Biochemist: The target is a bacterial HigA family addiction module antidote protein: MKKLKNVHPGEILKLDFMEPLNVSAYALAKAIHVDQTRIGQLIRGTRSVSADTALRLGKFFNVSAEFWLNIQNRFDLEEERLHKDEYDQIKPIVNT

The starting binder is this nanobody: DVQLVESGGGLVQPGGSLRLSCAASGRTFSLELMGWFRQAPGKEREFIGAIYLDLNIPYYALSEKGRFTISRDNSKNTLYLQMNSLRPEDTAVYYCAAAGTRPPPISAYTYWGQGTLVTVSS

Predicted structure:
Amino acid sequence: MKKLKNVHPGEILKLDFMEPLNVSAYALAKAIHVDQTRIGQLIRGTRSVSADTALRLGKFFNVSAEFWLNIQNRFDLEEERLHKDEYDQIKPIVNT
Amino acid sequence: DVQLVESGGGLVQPGGSLRLSCAASGRTFSLELMGWFRQAPGKEREFIGAIYLDLNIPYYALSEKGRFTISRDNSKNTLYLQMNSLRPEDTAVYYCAAAGTRPPPISAYTYWGQGTLVTVSS
């Protein structure tokens, strides 16, 4: 059974950047001056992309830092929408 | 099985703006990434930026950040490149490119358009 696809920025990082460019987690961590644990957590989807991480990744891969943050924001919203019942209890101040 | 057709190129004055379009046809449901490249006379092809179609999230080469914007219309079959504050150095043939299910986002595009010429001259 195939689960709903919510794309973590770490999946994009691993599959679309690191693997095609032959960049290991160790090499990436050294290149952007962070602990390898941070890279491992990003790849596994257990760590969010911070602004600091987005800037480092953007510099190394020569793409805008906003790309990483936009993927993270989309992921966070889609994950939180799985708790739909909680947010449906909030009544809007104006009707639509 | 996917065809890309660029349009909107032409002659524009320095400081001007131009919007390029790329119409995609054929088996477009298989596309995951679309992007823009350019090639000036005597230079290597240069990546401008791309957009993940399912996510609707663009990204840009650092060198082009700030003046160019990539977007799509609601049909999702047309890609746009909005170019502002154009300079003579932006004179080039602009290409639309696209990739299917597991492309490297930086380099390996499968489908290419014919190109549209943009000339920035006073």
């Amino acid at each position: 059974m195939k689960k709903l696809k919510n794309v973590h920025p770490g999946e994009i990082l691993k599959l679309d950047f690191m693997e095609p460019l032959n960049v290991s987690a160790y090499a990436l961590a050294k290149a952007i001056h962070v602990d390898q644990t941070r890279i491992g957590q990003l790849i596994r989807g257990t760590r969010s992309v911070s602004a600091d991480t987005a800037l480092r990744l953007g510099k190394f891969f020569n793409v805008s830092a906003e790309f990483w943050l936009n993927i993270q924001n989309r992921f966070d919203l889609e994950e939180e929408r799985l708790h739909k019942d909680e947010y449906d209890q909030i009544k809007p101040i104006v009707n639509t | 099985d996917v065809q890309l057709v660029e349009s909107g190129g032409g002659l524009v004055q320095p400081g001007g703006s131009l919007r390029l379009s790329c119409a995609a046809s054929g088996r477009t449901f298989s596309l995951e990434l679309m992007g823009w490249f350019r090639q000036a006379p005597g230079k290597e092809r240069e990546f401008i930026g791309a957009i993940y179609l399912d996510l609707n999230i663009p990204y840009y080469a650092l060198s082009e950040k700030g003046r160019f914007t990539i977007s799509r219309d609601n049909s999702k079959n047309t890609l746009y490149l909005q170019m502002n504050s154009l300079r003579p150095e932006d004179t080039a043939v602009y290409y639309c490119a696209a990739a299917g299910t597991r492309p490297p986002p930086i380099s390996a595009y499968t489908y290419w358009g014919q190109g549209t010429l943009v000339t920035v001259s006073s």

Structural biologist: All the structures and effects we discuss are predicted by models, and none has been checked by experiment.

Biochemist: Numbering the nanobody sequentially along its chain, what does Thr110Gly in CDR3 do in the first round?

Structural biologist: Predicted affinity is essentially unchanged, so the starting design remains the running best. Neither threonine nor glycine makes a lasting contact with the target here.

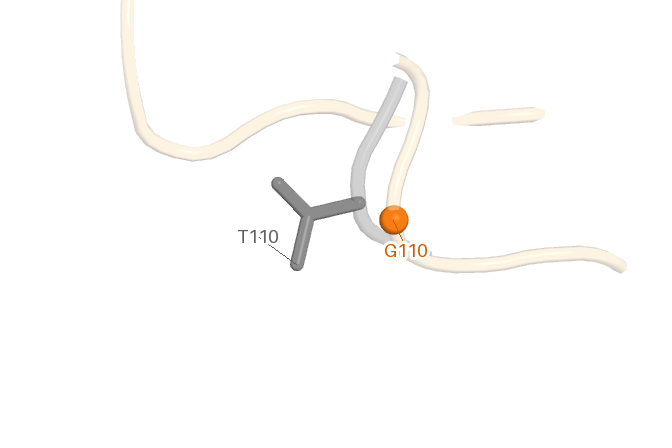
Thr110Gly, with no target residue near enough to draw; close-ups show old side chains in gray, new ones in orange and target residues in blue. Throughout, dashed lines are the polar contacts of just the one model drawn; the text goes by what most predictions agree on, which may be fewer bonds.

Biochemist: What about Pro104Ile + Pro105Leu, in the same loop?

Structural biologist: The modelled interaction gets stronger, and both mutations are kept. Originally, Pro104 rests on target Pro20, and Pro105 on target Asp16 and Phe17. Now Ile104 lies against target Phe17 and Leu21 and forms a main-chain hydrogen bond with Asp16, while binder Leu105 and Pro103 cover target Pro20. Removing the prolines may let the loop settle differently on this hydrophobic patch, though neither mutation can take the credit alone.

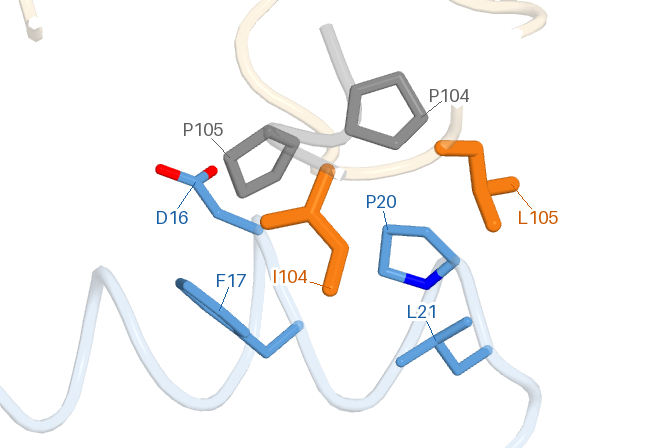
Pro104Ile + Pro105Leu with target Asp16, Phe17, Pro20 and Leu21.

Biochemist: How does Gly100Glu, also in CDR3, fare?

Structural biologist: Predicted affinity increases, so Glu100 joins the running best. Neither residue engages the target consistently, and the contacts don't explain the gain.

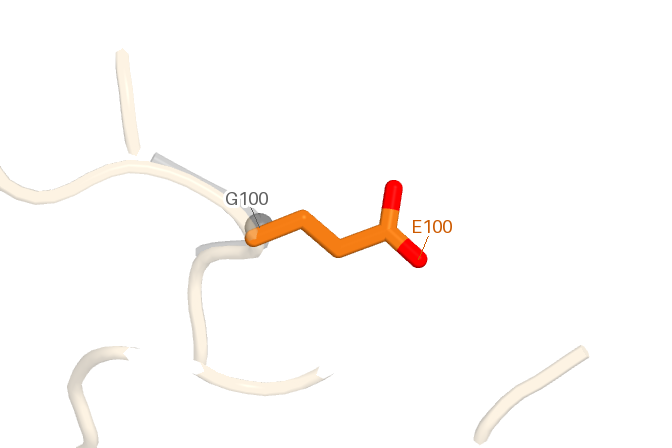
Gly100Glu, with no target residue close enough to show.

Biochemist: And Arg102His, further along that loop?

Structural biologist: That is a poorer predicted binder, and arginine stays. Arg102 lies against target Asp16 and forms a salt bridge with it. Histidine, shorter and mostly uncharged, still touches the aspartate but loses the bridge, which may be the cost in this design.

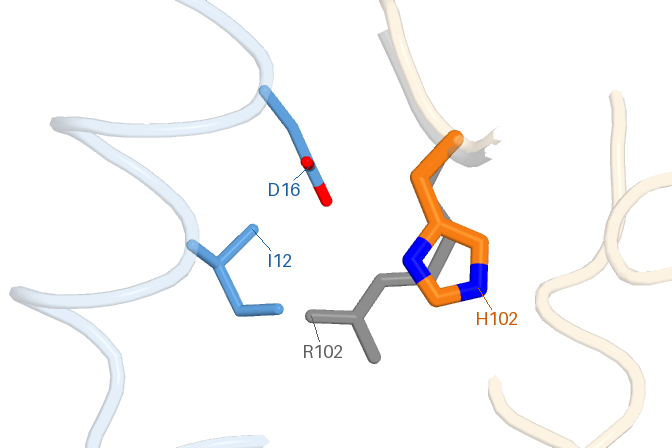
Arg102His beside target Ile12 and Asp16.

Biochemist: What happens with Leu105Trp?

Structural biologist: It is predicted to destabilize the complex and is dropped. In the running best, Leu105 touches target Pro20 and Leu21; tryptophan keeps only Leu21. Binder Ile104 also loses its hydrogen bond to target Asp16 and its contact with Leu21, and a backbone hydrogen bond from framework Tyr60 to target Ser64 disappears. The bulky ring may displace its neighbours.

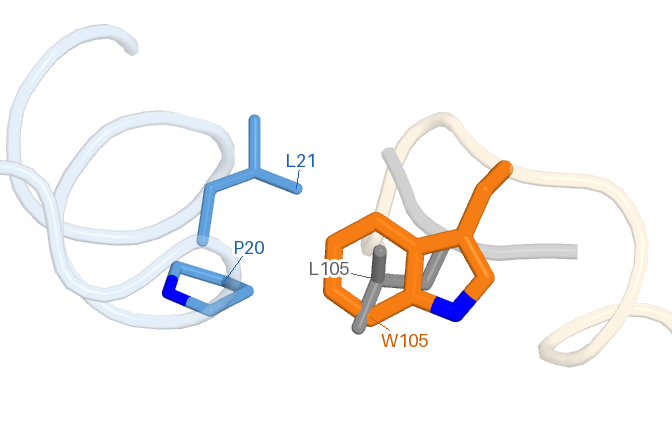
Leu105Trp with target Pro20 and Leu21.

Biochemist: How about Asp54Asn + Arg102Lys, in CDR2 and CDR3?

Structural biologist: Predicted affinity decreases, so neither is carried forward. Asp54 sits against target Leu4, whereas asparagine only grazes target Arg74. Lys102 remains beside target Asp16 but forms no salt bridge, despite its positive charge. Arginine's reach and shape may matter, but either mutation could be responsible.

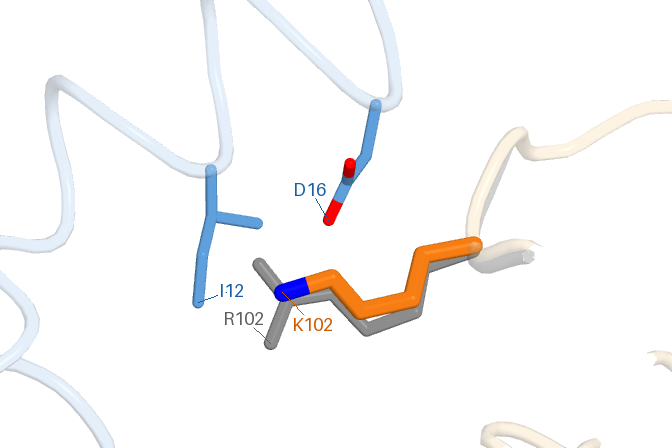
The Arg102Lys mutation with target Ile12 and Asp16.

Biochemist: What comes of Leu55Phe + Leu105Tyr, in those same loops?

Structural biologist: The modelled interaction gets much weaker, and both leucines stay. Phe55 retains leucine's contacts with target Val7 and Arg74 and adds Ile12, while Tyr105 still meets target Pro20 and Leu21. However, hydrogen bonds from binder Tyr60 to target Ser64 and from binder Ile104 to target Asp16 are lost. Accommodating one or both rings may shift the binder's backbone.

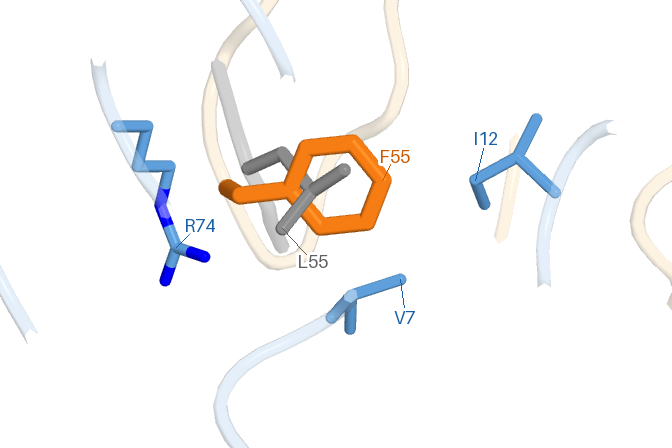
The Leu55Phe mutation among target Val7, Ile12 and Arg74.

Biochemist: What does Pro58Ile do in CDR2?

Structural biologist: It lowers predicted affinity and is set aside. Either residue only brushes target Phe67, but with isoleucine, binder Tyr52 no longer presses against target Asp16, and binder Tyr60 loses a hydrogen bond to target Ser64. Proline's role may be to shape the loop.

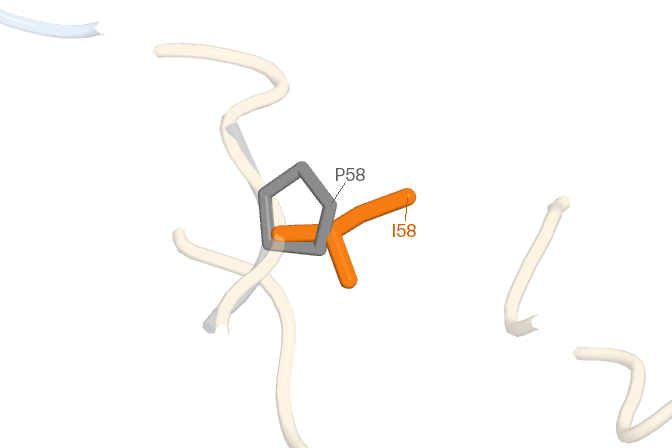
Pro58Ile, with no target residue within drawing range.

Biochemist: And Pro58Val?

Structural biologist: Valine also makes a poorer predicted binder, so proline remains. The glancing contact with target Phe67 persists, and the same bond from binder Tyr60 goes missing. Both replacements fit the idea that proline's constrained backbone positions the residues around it.

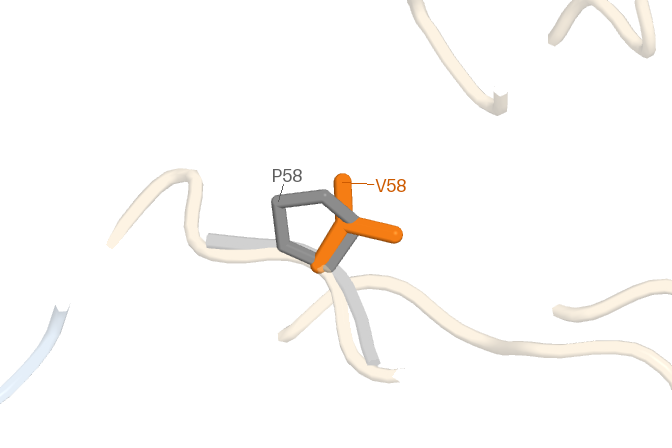
Pro58Val, with no target residue near enough to appear.

Biochemist: What is the result of Tyr52Lys, also in CDR2?

Structural biologist: Predicted affinity decreases sharply, and tyrosine is retained. Tyr52 nestles against target Ile12, Asp16 and Phe67 and hydrogen-bonds to the aspartate. Lysine still reaches Ile12 and Phe67 and makes a salt bridge with Asp16, but a flexible, charged chain probably suits this largely hydrophobic spot less well than a ring. Some contacts appear elsewhere, while binder Leu55 leaves target Arg74, binder Leu105 leaves target Pro20, and binder Ile104 loses its main-chain hydrogen bond.

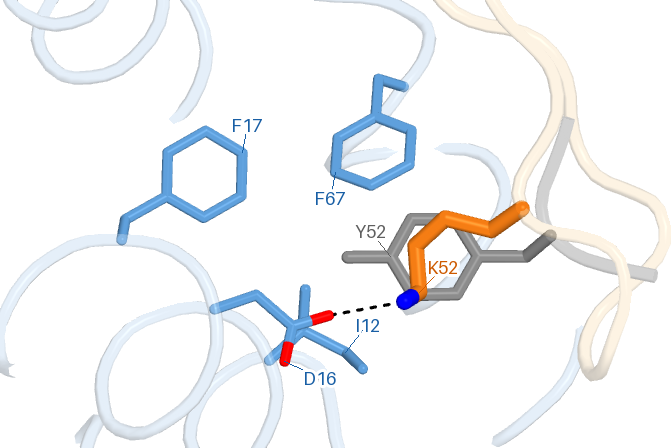
Tyr52Lys amid target Ile12, Asp16, Phe17 and Phe67.

Biochemist: Back in CDR3, how does Ile104Met compare with the running best?

Structural biologist: The modelled interaction is weaker, so isoleucine stays. Methionine preserves the main-chain bond to target Asp16 and the contact with Phe17 but gives up Leu21. Binder Tyr60 also loses a hydrogen bond to target Ser64. Spanning both Phe17 and Leu21 seems to be useful here.

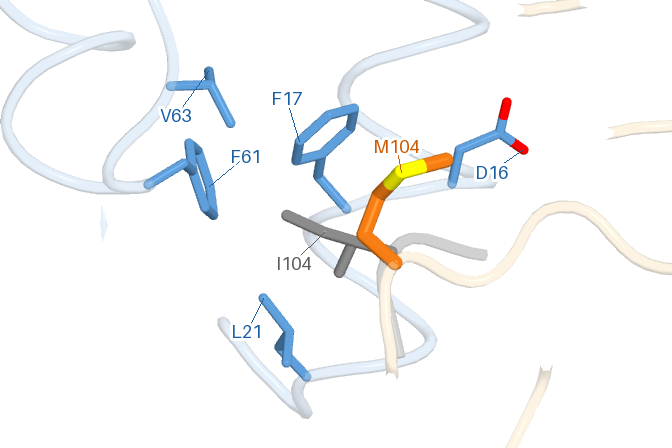
Ile104Met with target Asp16, Phe17, Leu21, Phe61 and Val63.

Biochemist: What about Ile57Asn in CDR2?

Structural biologist: It is predicted to destabilize the complex greatly and is discarded. Ile57 fits against target Phe67, Asn70, Ile71 and Arg74. Asparagine still touches Phe67 and hydrogen-bonds to its backbone and to Asn70, but loses Ile71 and Arg74. The new bonds apparently cannot repay the lost nonpolar packing and the cost of taking an amide out of water.

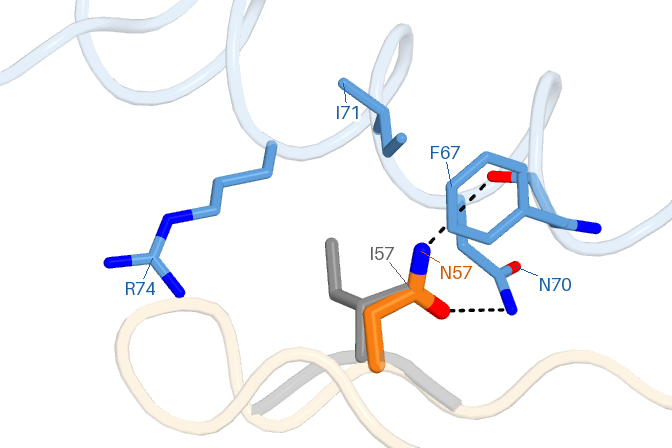
Ile57Asn against target Phe67, Asn70, Ile71 and Arg74.

Biochemist: How does the round with Pro103Ser, in CDR3, turn out?

Structural biologist: It gives a better predicted binder, which becomes the running best. Pro103 leans on target Pro20, whereas serine only skims target Asp16 and Pro20, so direct contacts don't account for the improvement. A less constrained loop is one possible reason.

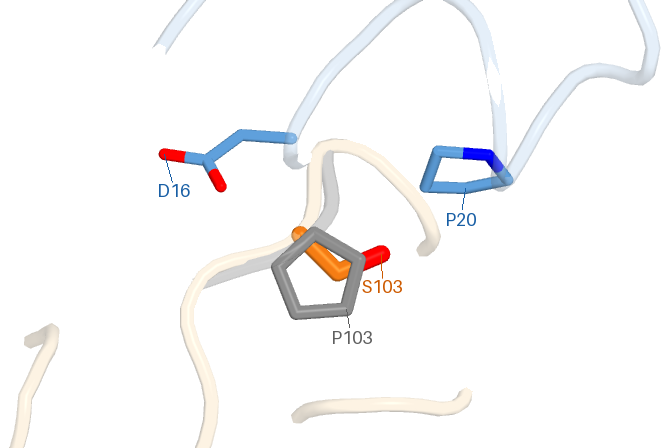
Pro103Ser near target Asp16 and Pro20.

Biochemist: With Ser103 in place, what does Arg102Met do?

Structural biologist: Predicted affinity falls steeply, and arginine is kept. Methionine still lies against target Asp16 but cannot form the salt bridge. A nonpolar side chain is probably a poor neighbour for that carboxylate.

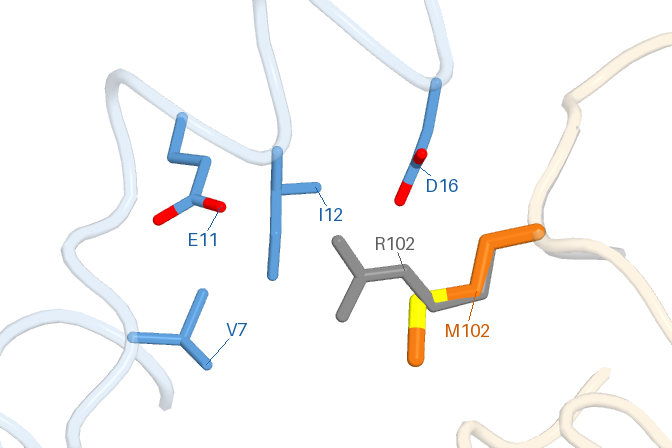
Arg102Met with target Val7, Glu11, Ile12 and Asp16.

Biochemist: And Arg102His on this version of the loop?

Structural biologist: This time predicted affinity is about level, and the running best keeps Arg102. Histidine again touches target Asp16 without a salt bridge, but binder Ile104 now gains a contact with target Phe61, which may compensate. The same mutation was unfavorable before Ser103 arrived, so its cost appears to depend on the surrounding loop.

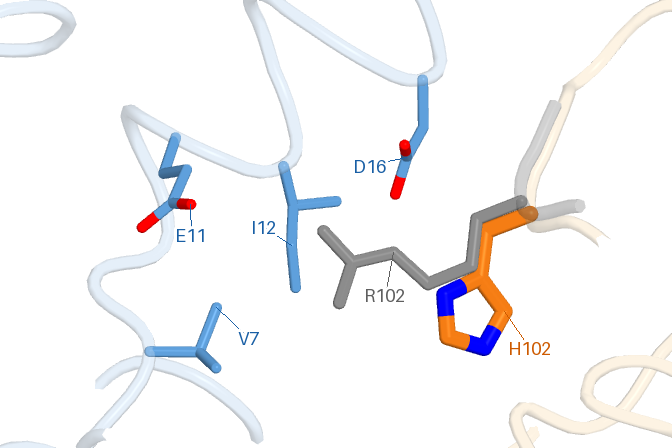
Arg102His with target Val7, Glu11, Ile12 and Asp16.

Biochemist: What follows from Ile104Phe + Leu105Gly?

Structural biologist: The modelled interaction is about as strong as before, and the pair isn't adopted. Phe104 keeps the main-chain bond to target Asp16 and the contacts with Phe17 and Leu21, and extends to Val63. Gly105 lets go of target Pro20, which binder Ser103 now covers. These gains and losses may cancel.

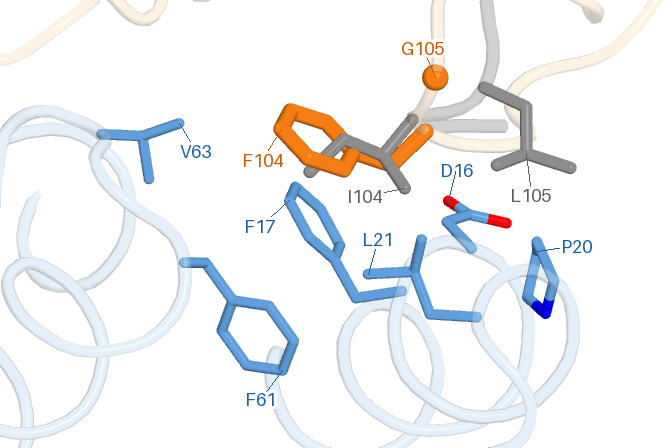
Ile104Phe + Leu105Gly with target Asp16, Phe17, Pro20, Leu21, Phe61 and Val63.

Biochemist: Over in CDR1, what is the effect of Glu32Gln?

Structural biologist: There is no appreciable change in predicted affinity, so glutamate stays. Neither side chain holds a contact with the target, which suggests that this charge matters little.

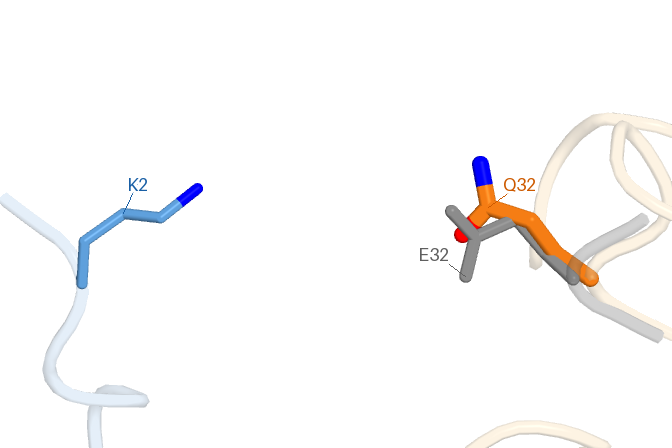
Glu32Gln with target Lys2.

Biochemist: And Ile106Glu in CDR3?

Structural biologist: It is predicted to leave the complex about equally stable and isn't kept. Neither residue stays in touch with the target. Binder Leu55 picks up a contact with target Val7, without evident benefit.

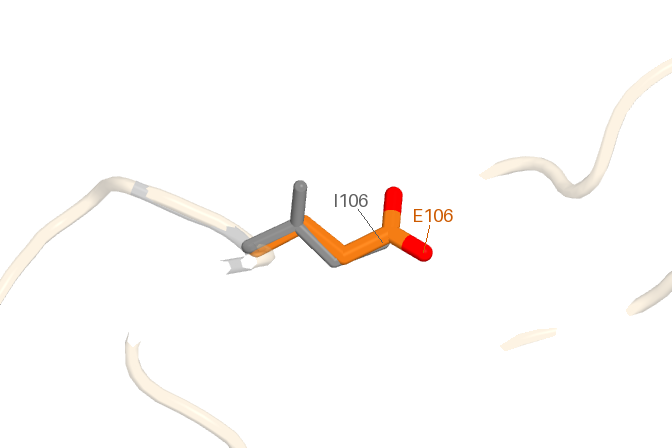
Ile106Glu, with no target residue close enough to include.

Biochemist: What does Tyr59Phe do in CDR2?

Structural biologist: The modelled interaction weakens, so tyrosine remains. Tyr59 lies across target Val63 and Phe67, while phenylalanine keeps only Phe67. Binder Tyr60 also loses a hydrogen bond to target Ser64, although binder Leu55 gains target Val7. The hydroxyl may help seat this segment, even though it has no modelled hydrogen bond to the target itself.

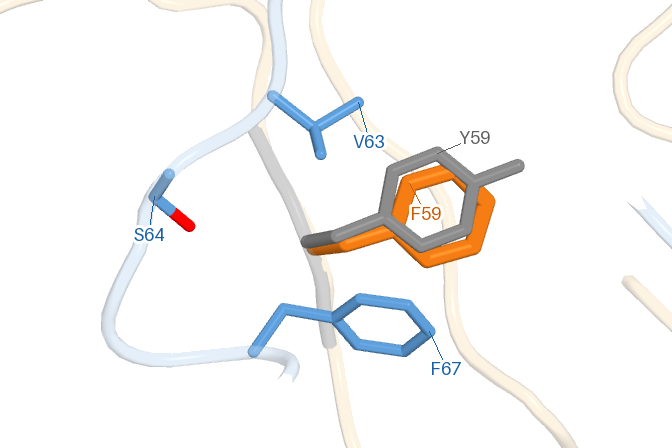
Tyr59Phe beside target Val63, Ser64 and Phe67.

Biochemist: Which design is best overall?

Structural biologist: The one carrying Gly100Glu + Pro103Ser + Pro104Ile + Pro105Leu. It is a far better predicted binder than the starting nanobody, and its interface is modelled with confidence.

Its sequence is: DVQLVESGGGLVQPGGSLRLSCAASGRTFSLELMGWFRQAPGKEREFIGAIYLDLNIPYYALSEKGRFTISRDNSKNTLYLQMNSLRPEDTAVYYCAAAETRSILISAYTYWGQGTLVTVSS

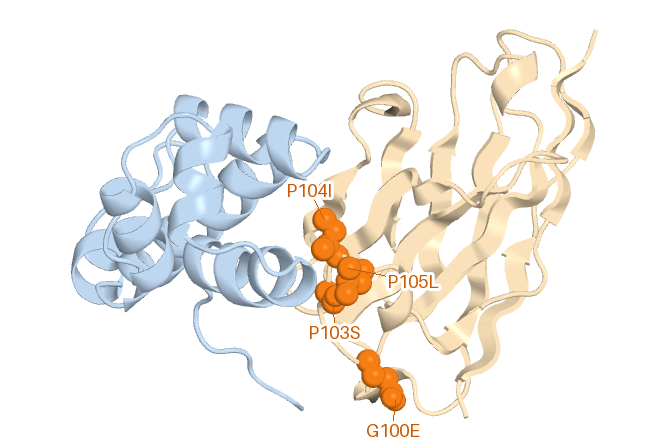
The whole final complex, with the target in pale blue, the binder in pale orange and the side chains that differ from the start as orange spheres.

Biochemist: So what does this target want from a binder?

Structural biologist: The predictions favor hydrophobic coverage of its helices, supported by well-placed polar bonds. In CDR2, that means Tyr52 against target Ile12 and Phe67 with a hydrogen bond to Asp16, nonpolar Ile57 against target Phe67 and Ile71, and Tyr59 across target Val63 and Phe67, with Pro58 probably holding the shape. The framework contributes too, though it is never mutated: Tyr60 bonds through its backbone to target Ser64, Leu62 rests on target Lys59, Asn62 and Val63, and Lys65 pairs with target Glu66.

In CDR3, they favor Arg102 beside target Asp16, with histidine tolerated in the Ser103 loop, and a hydrophobic residue at 104 that spans target Phe17 and Leu21 while its backbone bonds to Asp16. Leu105 covers target Pro20, though glycine serves when paired with Phe104. Binder Glu100 and Ser103 help for reasons the contacts don't reveal.

The models argue against lysine at binder position 52, asparagine at 57, phenylalanine at 59 and methionine at 102 or 104, and probably against large rings at 105. Many of the poorer predicted binders lose a backbone hydrogen bond to target Ser64 or Asp16, so both look worth protecting.